# Nanobody variants against a DUF4288 domain-containing protein

The target is a DUF4288 domain-containing protein from Pseudomonadota.

Target sequence: MALVYVTDIEYQADIKVFAVNERYQADLCFFEVDRDYKANTEAKWFFEDKDYKATVKIYWVEHEYQADLKVFRVTQEHLAGWQKSHRLITRLGKYTY

Starting nanobody, numbered sequentially along the chain: QVQLVETGGGLVQAGGSLRLSCAASGSSVSSKNFGWFRQAPGKEREFVATIGRSGGRTYYADSVKGRFTISRDNGKNMVYLQMHSLKPEDTAIYYCAARFGGLSTRPENYDYWGQGTQVTVSS

A model of the two together, with the target as the first chain:
């Protein structure tokens, strides 16, 4: 379950994330859902307004070399998923309150 | 999942001021970064200004720096573009846009767009 809180303060984040321009560059392709209960995989992201409800806190970095995770947003649910082996697999639900 | 509606466009004389508003609705609006872009007839859509989630991180195109101010009110889900010292070359359709990810000056990086509002600056 990926309930994602976005912080503007880098040290508050669990992971630093970079949004890539092309799908082949991503570690994870994510599909945005509009309800928290729909975020039933790590690749279905619901953006939480409150940090205490989130499973993970992220900070958007401006450069790829700064990132722990590279992501690409997909518009079709079946395209969402991990694109390669990554040290953060199963970790996006780990940071619950 | 985010809907954006721009208002506040119109006709104004050179040297005048105008304030554009963008009403955002949908899920997780406060988690998005926003930008203003503009498109003059026969030209590509160009970057104007962008603002981060908290409102503390802003960037402006060189052509508007010092004249335009972007701001947001997360309590009302509004994004604003305050324009001063308007010039005929500012004439364009102005678009509000939202994205995931970090701040970006590139229109292809934005996921949601409004329908636009016309700003016409007469000489």
């Amino acid at each position: 379950m990926a309930l994602v809180y976005v912080t503007d303060i880098e040290y508050q984040a669990d992971i630093k994330v970079f949004a890539v321009n092309e799908r082949y560059q991503a570690d994870l392709c994510f599909f945005e859902v509009d309800r928290d209960y729909k975020a039933n995989t790590e690749a279905k992201w619901f953006f939480e307004d409150k940090d205490y409800k989130a499973t993970v806190k992220i900070y958007w970095v401006e450069h790829e070399y700064q990132a722990d995770l590279k992501v690409f947003r997909v518009t079709q649910e079946h395209l969402a998923g991990w694109q390669k082996s990554h040290r953060l697999i199963t970790r996006l639900g780990k940071y619950t309150y | 999942q985010v809907q954006l509606v721009e208002t506040g466009g119109g006709l104004v004389q050179a040297g005048g001021s105008l304030r554009l508003s963008c009403a955002a609705s949908g899920s997780s609006v406060s988690s998005k970064n926003f930008g203003w872009f503009r498109q003059a007839p026969g030209k590509e859509r160009e970057f104007v200004a962008t603002i981060g989630r908290s409102g503390g991180r802003t960037y402006y195109a060189d052509s508007v720096k010092g004249r335009f101010t972007i701001s947001r009110d997360n309590g009302k889900n509004m994004v604003y573009l305050q324009m001063h010292s308007l010039k005929p070359e500012d004439t364009a359709i102005y678009y509000c846009a939202a994205r995931f990810g970090g701040l970006s000056t590139r229109p292809e990086n934005y996921d949601y767009w409004g329908q636009g509002t016309q700003v016409t600056v007469s000489s």

Every structure and outcome here is a computed prediction, with no laboratory measurement behind it.

## S27R, S30Y, S31K and R57V

In the binder's CDR1, S27 rests on target D34, S30 grazes target D49 and S31 lies against target F47. In CDR2, R57 forms a salt bridge with target E62.

This variant ranks worse than the starting design, which remains the reference. No reliable pose emerges. Valine cannot form the salt bridge, and the larger CDR1 residues may fit poorly.

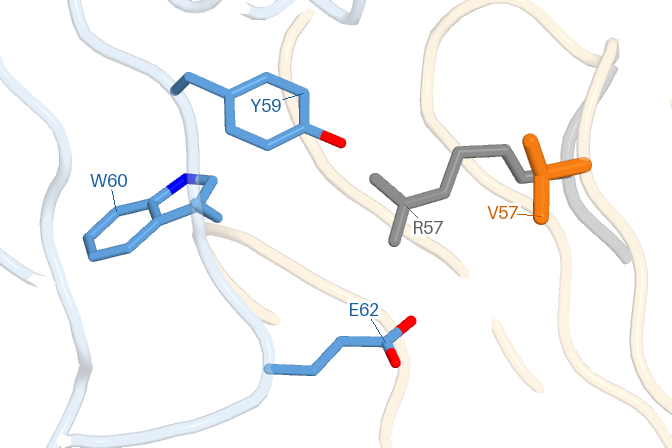
R57V near target Y59, W60 and E62, overlaid on the earlier pose, with the old side chain gray, the new orange and target residues blue. These views use one predicted model apiece and draw its polar contacts as dashes; a bond that most other predictions lack is treated as absent in the text.

## K32R, S54N, G102S and N109S

Binder K32 pairs with target E32, and S54 hydrogen-bonds to target D8. In CDR3, G102 and N109 brush target W60 and N21, respectively.

Predicted affinity is lower, and the binding geometry is uncertain. Arginine and asparagine may not reproduce the polar contacts of K32 and S54.

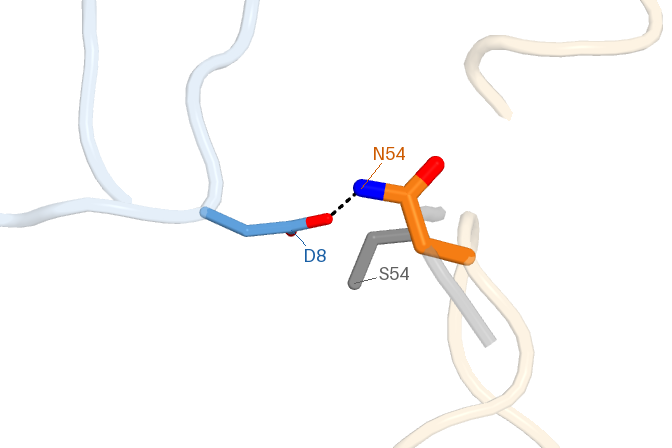
S54N beside target D8.

## S28G, R53Q and G102A

Binder S28 contacts target F47 and bonds to its backbone. R53 lies on target Y5 and V6, bonding to the V6 backbone, while G102 only skims target W60.

The modelled interface improves, making this the reference. G28 gives up most contact with F47, but Q53 keeps the V6 bond and reaches target D8. A102 packs against target W60, V61 and E62, so its methyl group plausibly fills unused space.

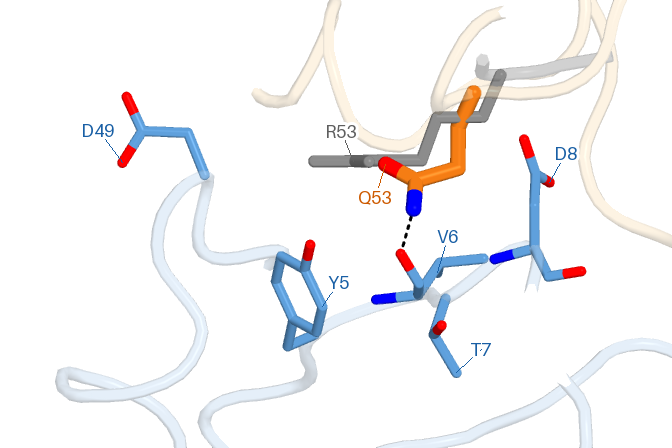
R53Q with target Y5, V6, T7, D8 and D49.

## S31H, Q53N and G55E

Binder S31 now touches target V6 and F47 and bonds to the target's E48 backbone. Q53 engages target V6 and D8, and G55 borders D8.

The set is predicted to be harmful and yields no dependable pose. Asparagine may be too short to reach V6, and glutamate could repel D8.

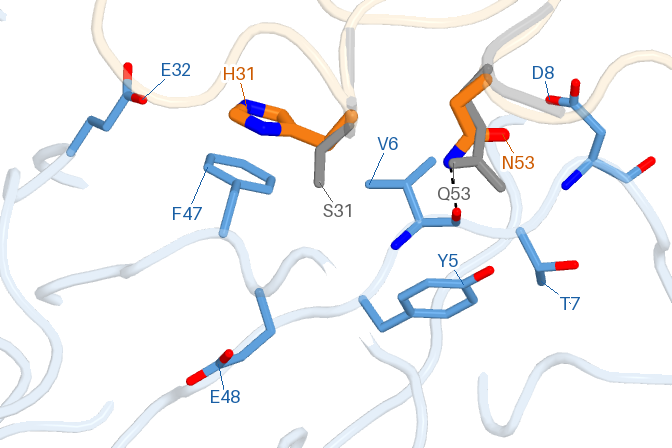
S31H and Q53N near target V6, D8, F47 and E48.

## G28R, G55A, R57K and Y59R

Binder G28, G55 and Y59 lightly touch target F47, D8 and E62, respectively. R57 bonds to the target's own Y59 and pairs with E62.

Predicted affinity is about the same, so the reference stays. R28 lies on target F46 and bonds to the F47 backbone, A55 and K57 meet D8, and R59 stays peripheral. The gains may be offset by the loss of R57's bonds and one between binder S54 and D8.

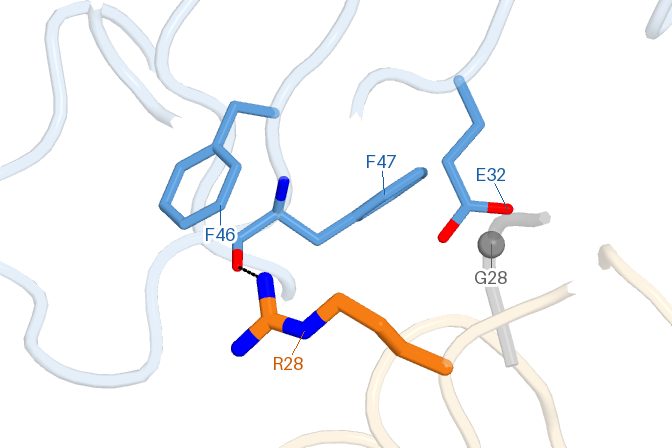
G28R near target E32, F46 and F47, with the old binder overlaid on the new pose.

## S27T, N33R, G52Y and F100R

Binder S27 rests on target D34, while N33 and G52 skirt target D8, with N33 also near target W60. F100 sits against target F30, E32, F47 and R73.

The variant ranks far worse and cannot be placed with confidence. A likely contributor is F100R, which replaces a ring in a largely aromatic patch with a positive charge beside R73.

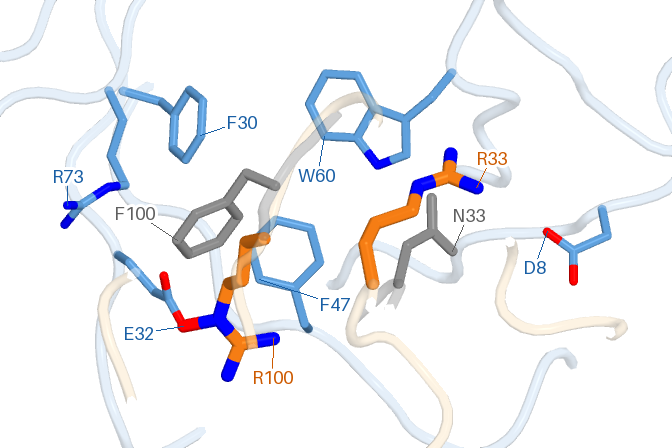
F100R and N33R with target D8, F30, E32, F47, W60 and R73.

## G28W, N33W and S54N

Binder G28 has slight contact with target F47, as N33 does with target D8 and W60. S54 hydrogen-bonds to D8.

These changes are expected to reduce affinity, and the pose is unresolved. Tryptophan may crowd position 33, and S54N again removes a hydroxyl suited to the aspartate.

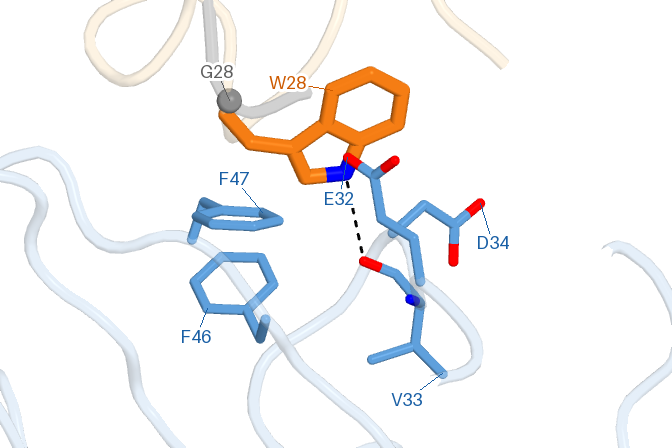
G28W near target E32, D34, F46 and F47.

## N33Y, Q53Y and G101T

Binder N33 borders target D8 and W60, Q53 bonds to target V6 and D8, and G101 brushes target A19 and W60.

The modelled interface deteriorates, leaving no trustworthy pose. All three side chains grow, so crowding is possible, and tyrosine may not reproduce glutamine's bond to V6.

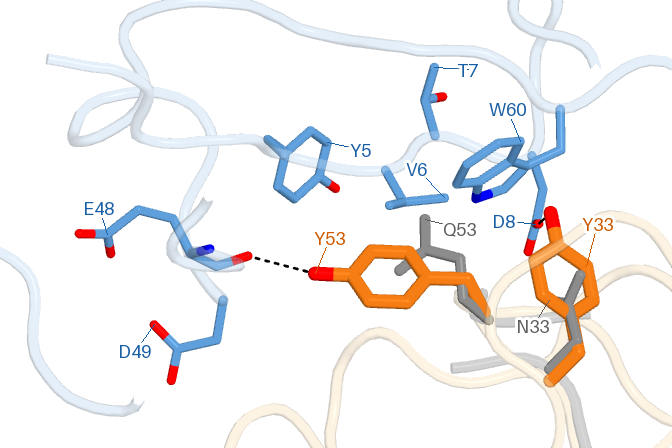
Q53Y and N33Y near target V6, D8 and W60.

## G28S, K32L, Q53R and G101N

Binder G28 grazes target F47, and G101 grazes target A19 and W60. K32 pairs with target E32, and Q53 holds target V6 and D8.

Predicted affinity falls, with no clear placement. Two changes restore starting residues, leucine removes a salt bridge and asparagine adds bulk, but their effects cannot be separated.

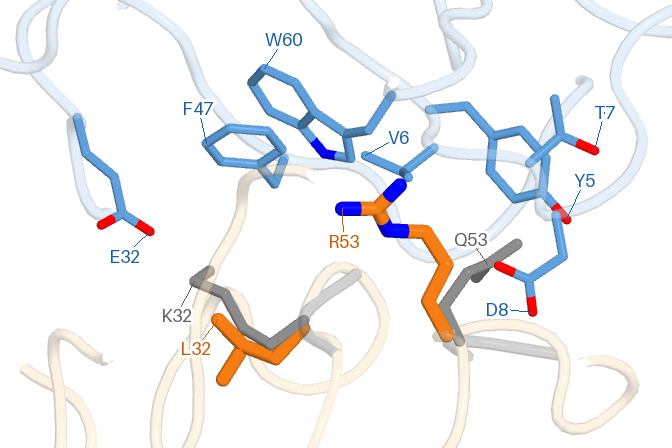
Q53R and K32L near target V6, D8 and E32, with the variant overlaid on the earlier pose.

## G28I, S30T and D111N

Binder G28 and S30 sit at the fringes of target F47 and D49, respectively. D111 in CDR3 forms a salt bridge with target R73.

This combination ranks worse, and its pose is uncertain. Asparagine removes the charge pair, but the branched CDR1 side chains could equally be responsible.

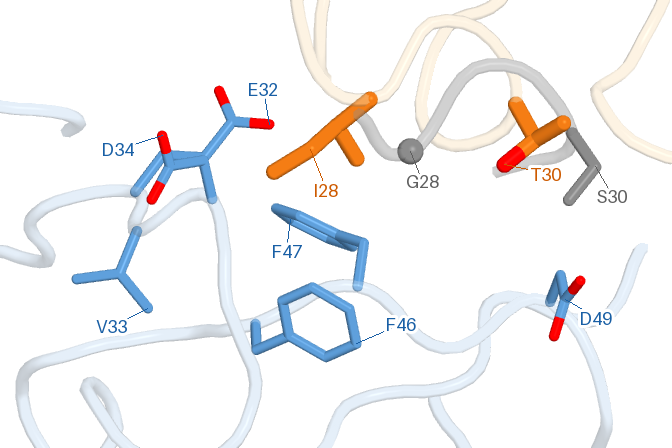
G28I and S30T near target E32, F47 and D49.

## G56S, L103E and D111E

Binder G56 just reaches target D8, L103 has no consistent contact, and D111 pairs with target R73.

Predicted affinity is higher, and the variant becomes the reference. S56 remains marginal, E103 finds no steady partner and E111 only brushes R73. Binder Q53 also loses its bond to target V6, so the contacts do not explain the gain.

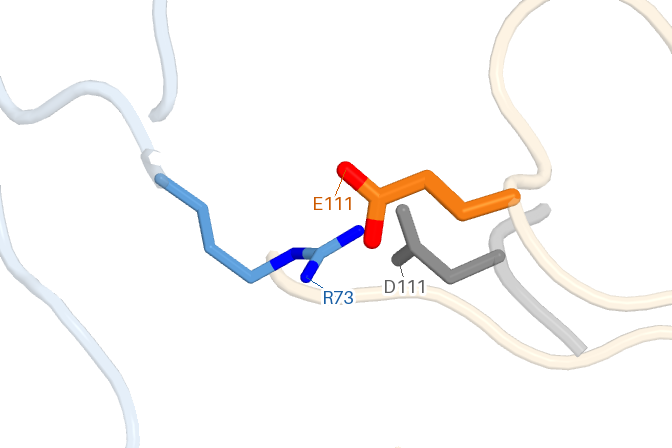
D111E beside target R73.

## S30R, G52N and N109Y

Binder S30 and G52 lightly touch target D49 and D8, respectively, while N109 has no stable partner.

The changes are predicted to be helpful and are carried forward. R30 forms a salt bridge with D49, Y109 packs against and bonds to target N21, and N52 stays marginal. Binder Q53 regains its bond to target V6, and S56 bonds to D8 as S54 loses a backbone bond there. The longer side chains probably help by reaching the edges of the site.

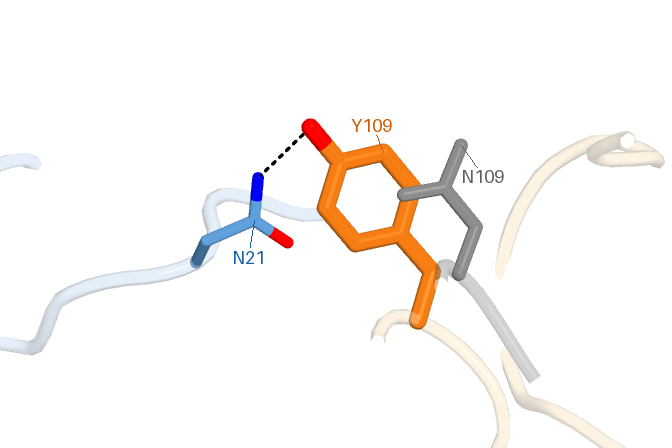
N109Y beside target N21.

## K32L, R57Y and A102G

Binder K32 pairs with target E32, R57 skims target D8 and Y59, and A102 rests on target W60 and E62.

The modelled interface deteriorates sharply, and no credible pose remains. Losing the methyl group against W60 and two positive charges near acidic residues may both matter.

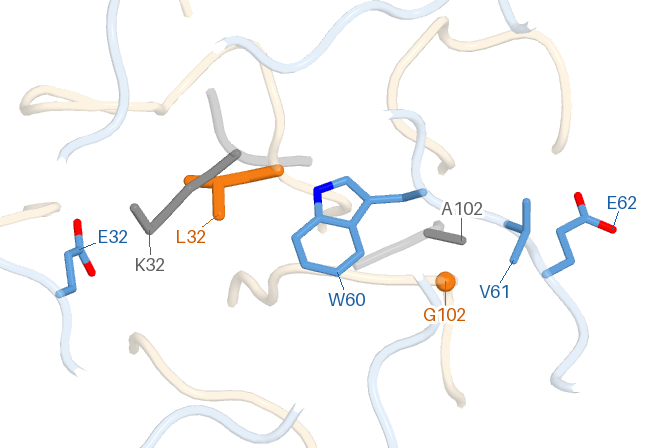
A102G and K32L with target E32, W60, V61 and E62.

## S54T, R57M and Y112R

Binder S54 hydrogen-bonds to target D8. R57 has light contact with target D8 and Y59, as Y112 does with target E32 and R73.

Predicted affinity is much lower, with the geometry undetermined. Threonine's extra methyl may disturb the D8 bond, methionine removes a charge near D8, and arginine could repel R73.

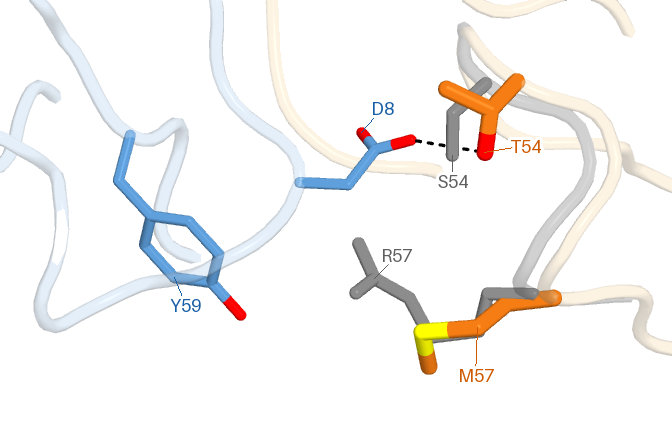
S54T and R57M near target D8 and Y59.

## N33T and S104T

Neither binder N33 in CDR1 nor S104 in CDR3 touches the target consistently.

The variant ranks better and replaces the reference. Neither threonine makes steady contact. Binder Y59 gains a bond to target E62, while binder E103 approaches that like-charged residue. An indirect effect on loop shape is possible, but the contacts offer no clear explanation.

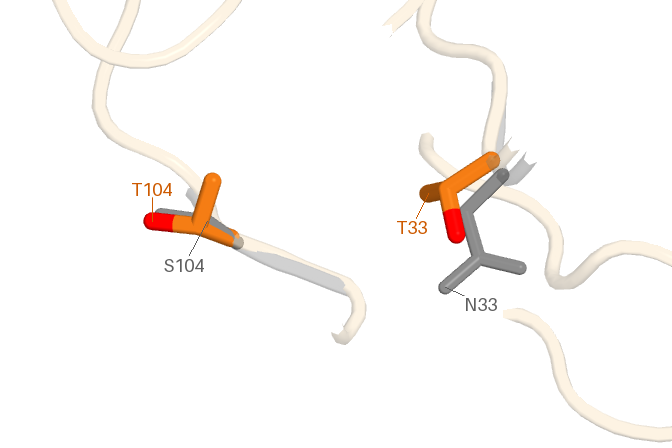
N33T and S104T, with no target residue close enough to be drawn.

## Y59K, A102Y, E111T and Y112L

Binder Y59 bonds to target E62, and A102 rests on target W60 and E62. E111 pairs with target R73, while Y112 grazes target E32 and R73.

The set is expected to enhance affinity and joins the reference. Y102 covers target W60, V61 and E62 and bonds to E62, which K59 only brushes. T111 and L112 make no steady contact. Binder G28 gains a backbone bond to E32, and E103 leaves E62, but binder K32 loses its salt bridge and nears R73. Tyrosine's ring and hydroxyl may outweigh the losses, although no variant isolates them.

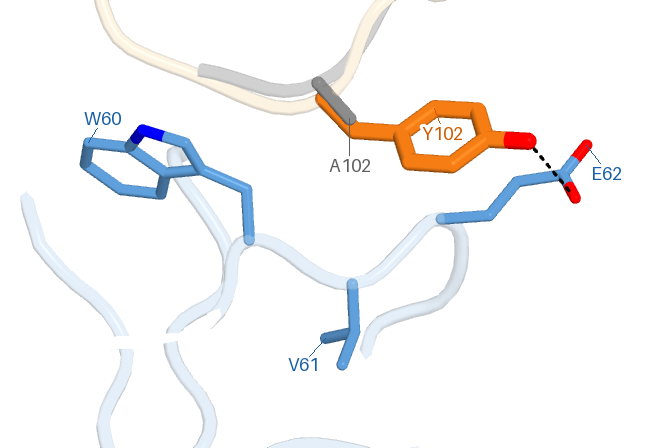
A102Y with target W60, V61 and E62.

## N52P, R99G and Y109I

Binder N52 borders target D8, R99 bonds to the target's A19 backbone, and Y109 lies on target N21.

This variant ranks far worse. P52 stays marginal, G99 loses contact and I109 merely skims A19. Binder S27 and G28 lose bonds to target E32, and R30 loses its salt bridge with target D49, although K32 regains its own with E32. Releasing A19 and N21 may shift the whole binder.

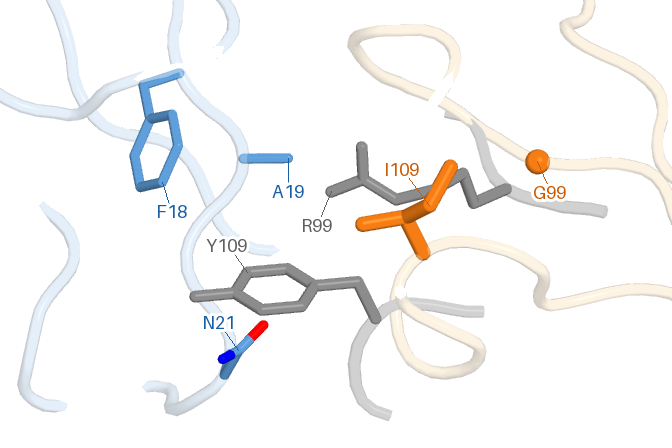
Y109I and R99G with target F18, A19 and N21.

## G28V, R99K, Y102N and Y109G

The backbone of binder G28 bonds to target E32, and R99 bonds to target A19. Y102 covers target W60, V61 and E62, and Y109 meets target N21.

Predicted affinity drops steeply, and no pose is well supported. Two contacting rings disappear, and lysine may not reproduce arginine's bond.

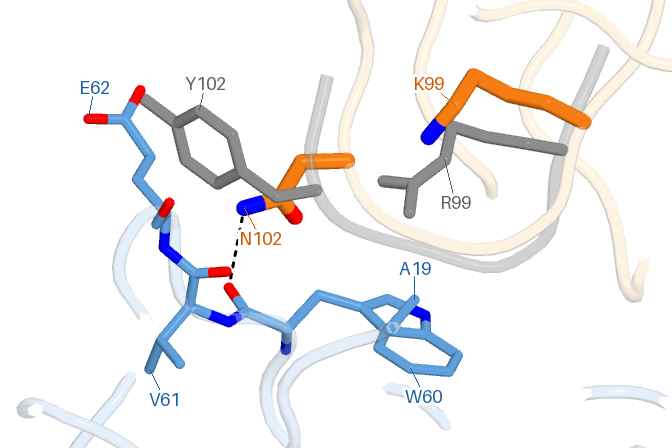
Y102N and R99K with target A19, W60, V61 and E62.

## G28S, Q53R and Y102L

Binder G28 bonds to target E32 and Q53 to the target's V6 backbone. Y102 lies along target W60, V61 and E62, bonding to the last.

The changes are predicted to be very harmful. S28 bonds to E32 and touches target F47, while R53 keeps the V6 bond and adds a salt bridge with target D8. L102 retains the packing but cannot bond to E62, and binder S27 and S56 lose bonds to E32 and D8, respectively. These losses may outweigh the added contacts.

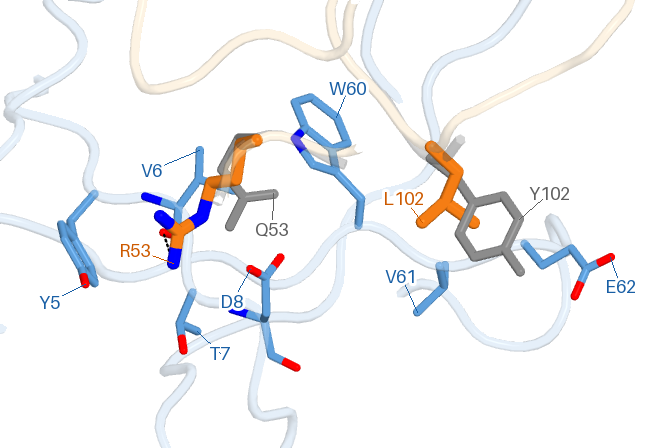
Q53R and Y102L with target V6, D8, W60, V61 and E62.

## The final design

The best design is the reference established by Y59K, A102Y, E111T and Y112L. It ranks far better than the start and has a confidently predicted interface.

Final sequence: QVQLVETGGGLVQAGGSLRLSCAASGSGVRSKTFGWFRQAPGKEREFVATINQSGSRTKYADSVKGRFTISRDNGKNMVYLQMHSLKPEDTAIYYCAARFGYETTRPEYYTLWGQGTQVTVSS

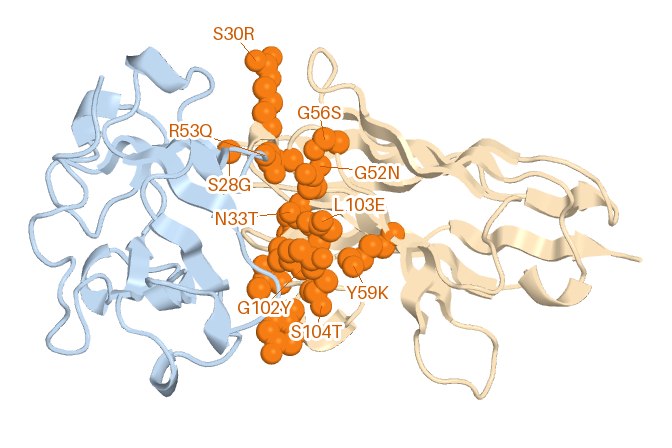
The final complex, with the target pale blue, the binder pale orange and side chains that differ from the start as orange spheres.

## What the predictions favor

Because changes came in groups, these preferences are inferences. In CDR3, the predictions favor aromatic residues: F100 against target F30, F47 and W60, Y102 along target W60 to E62, and Y109 on target N21. Binder R99 adds a bond to the target's A19 backbone.

In CDR2, they favor hydrogen-bond donors: Q53 for the target's V6 backbone, S54 and S56 for target D8, and R57 for target D8 and Y59. In CDR1, binder S27 and the G28 backbone engage target E32, S31 rests on target F47, and R30 supplies a positive charge for target D49.

The predictions disfavor variants with bulky residues at binder position 33, side chains at 101, or replacements for Q53, S54, R99, F100, Y102 or Y109. Salt bridges alone are a poor guide, since the best design lacks the starting ones to target E32, E62 and R73.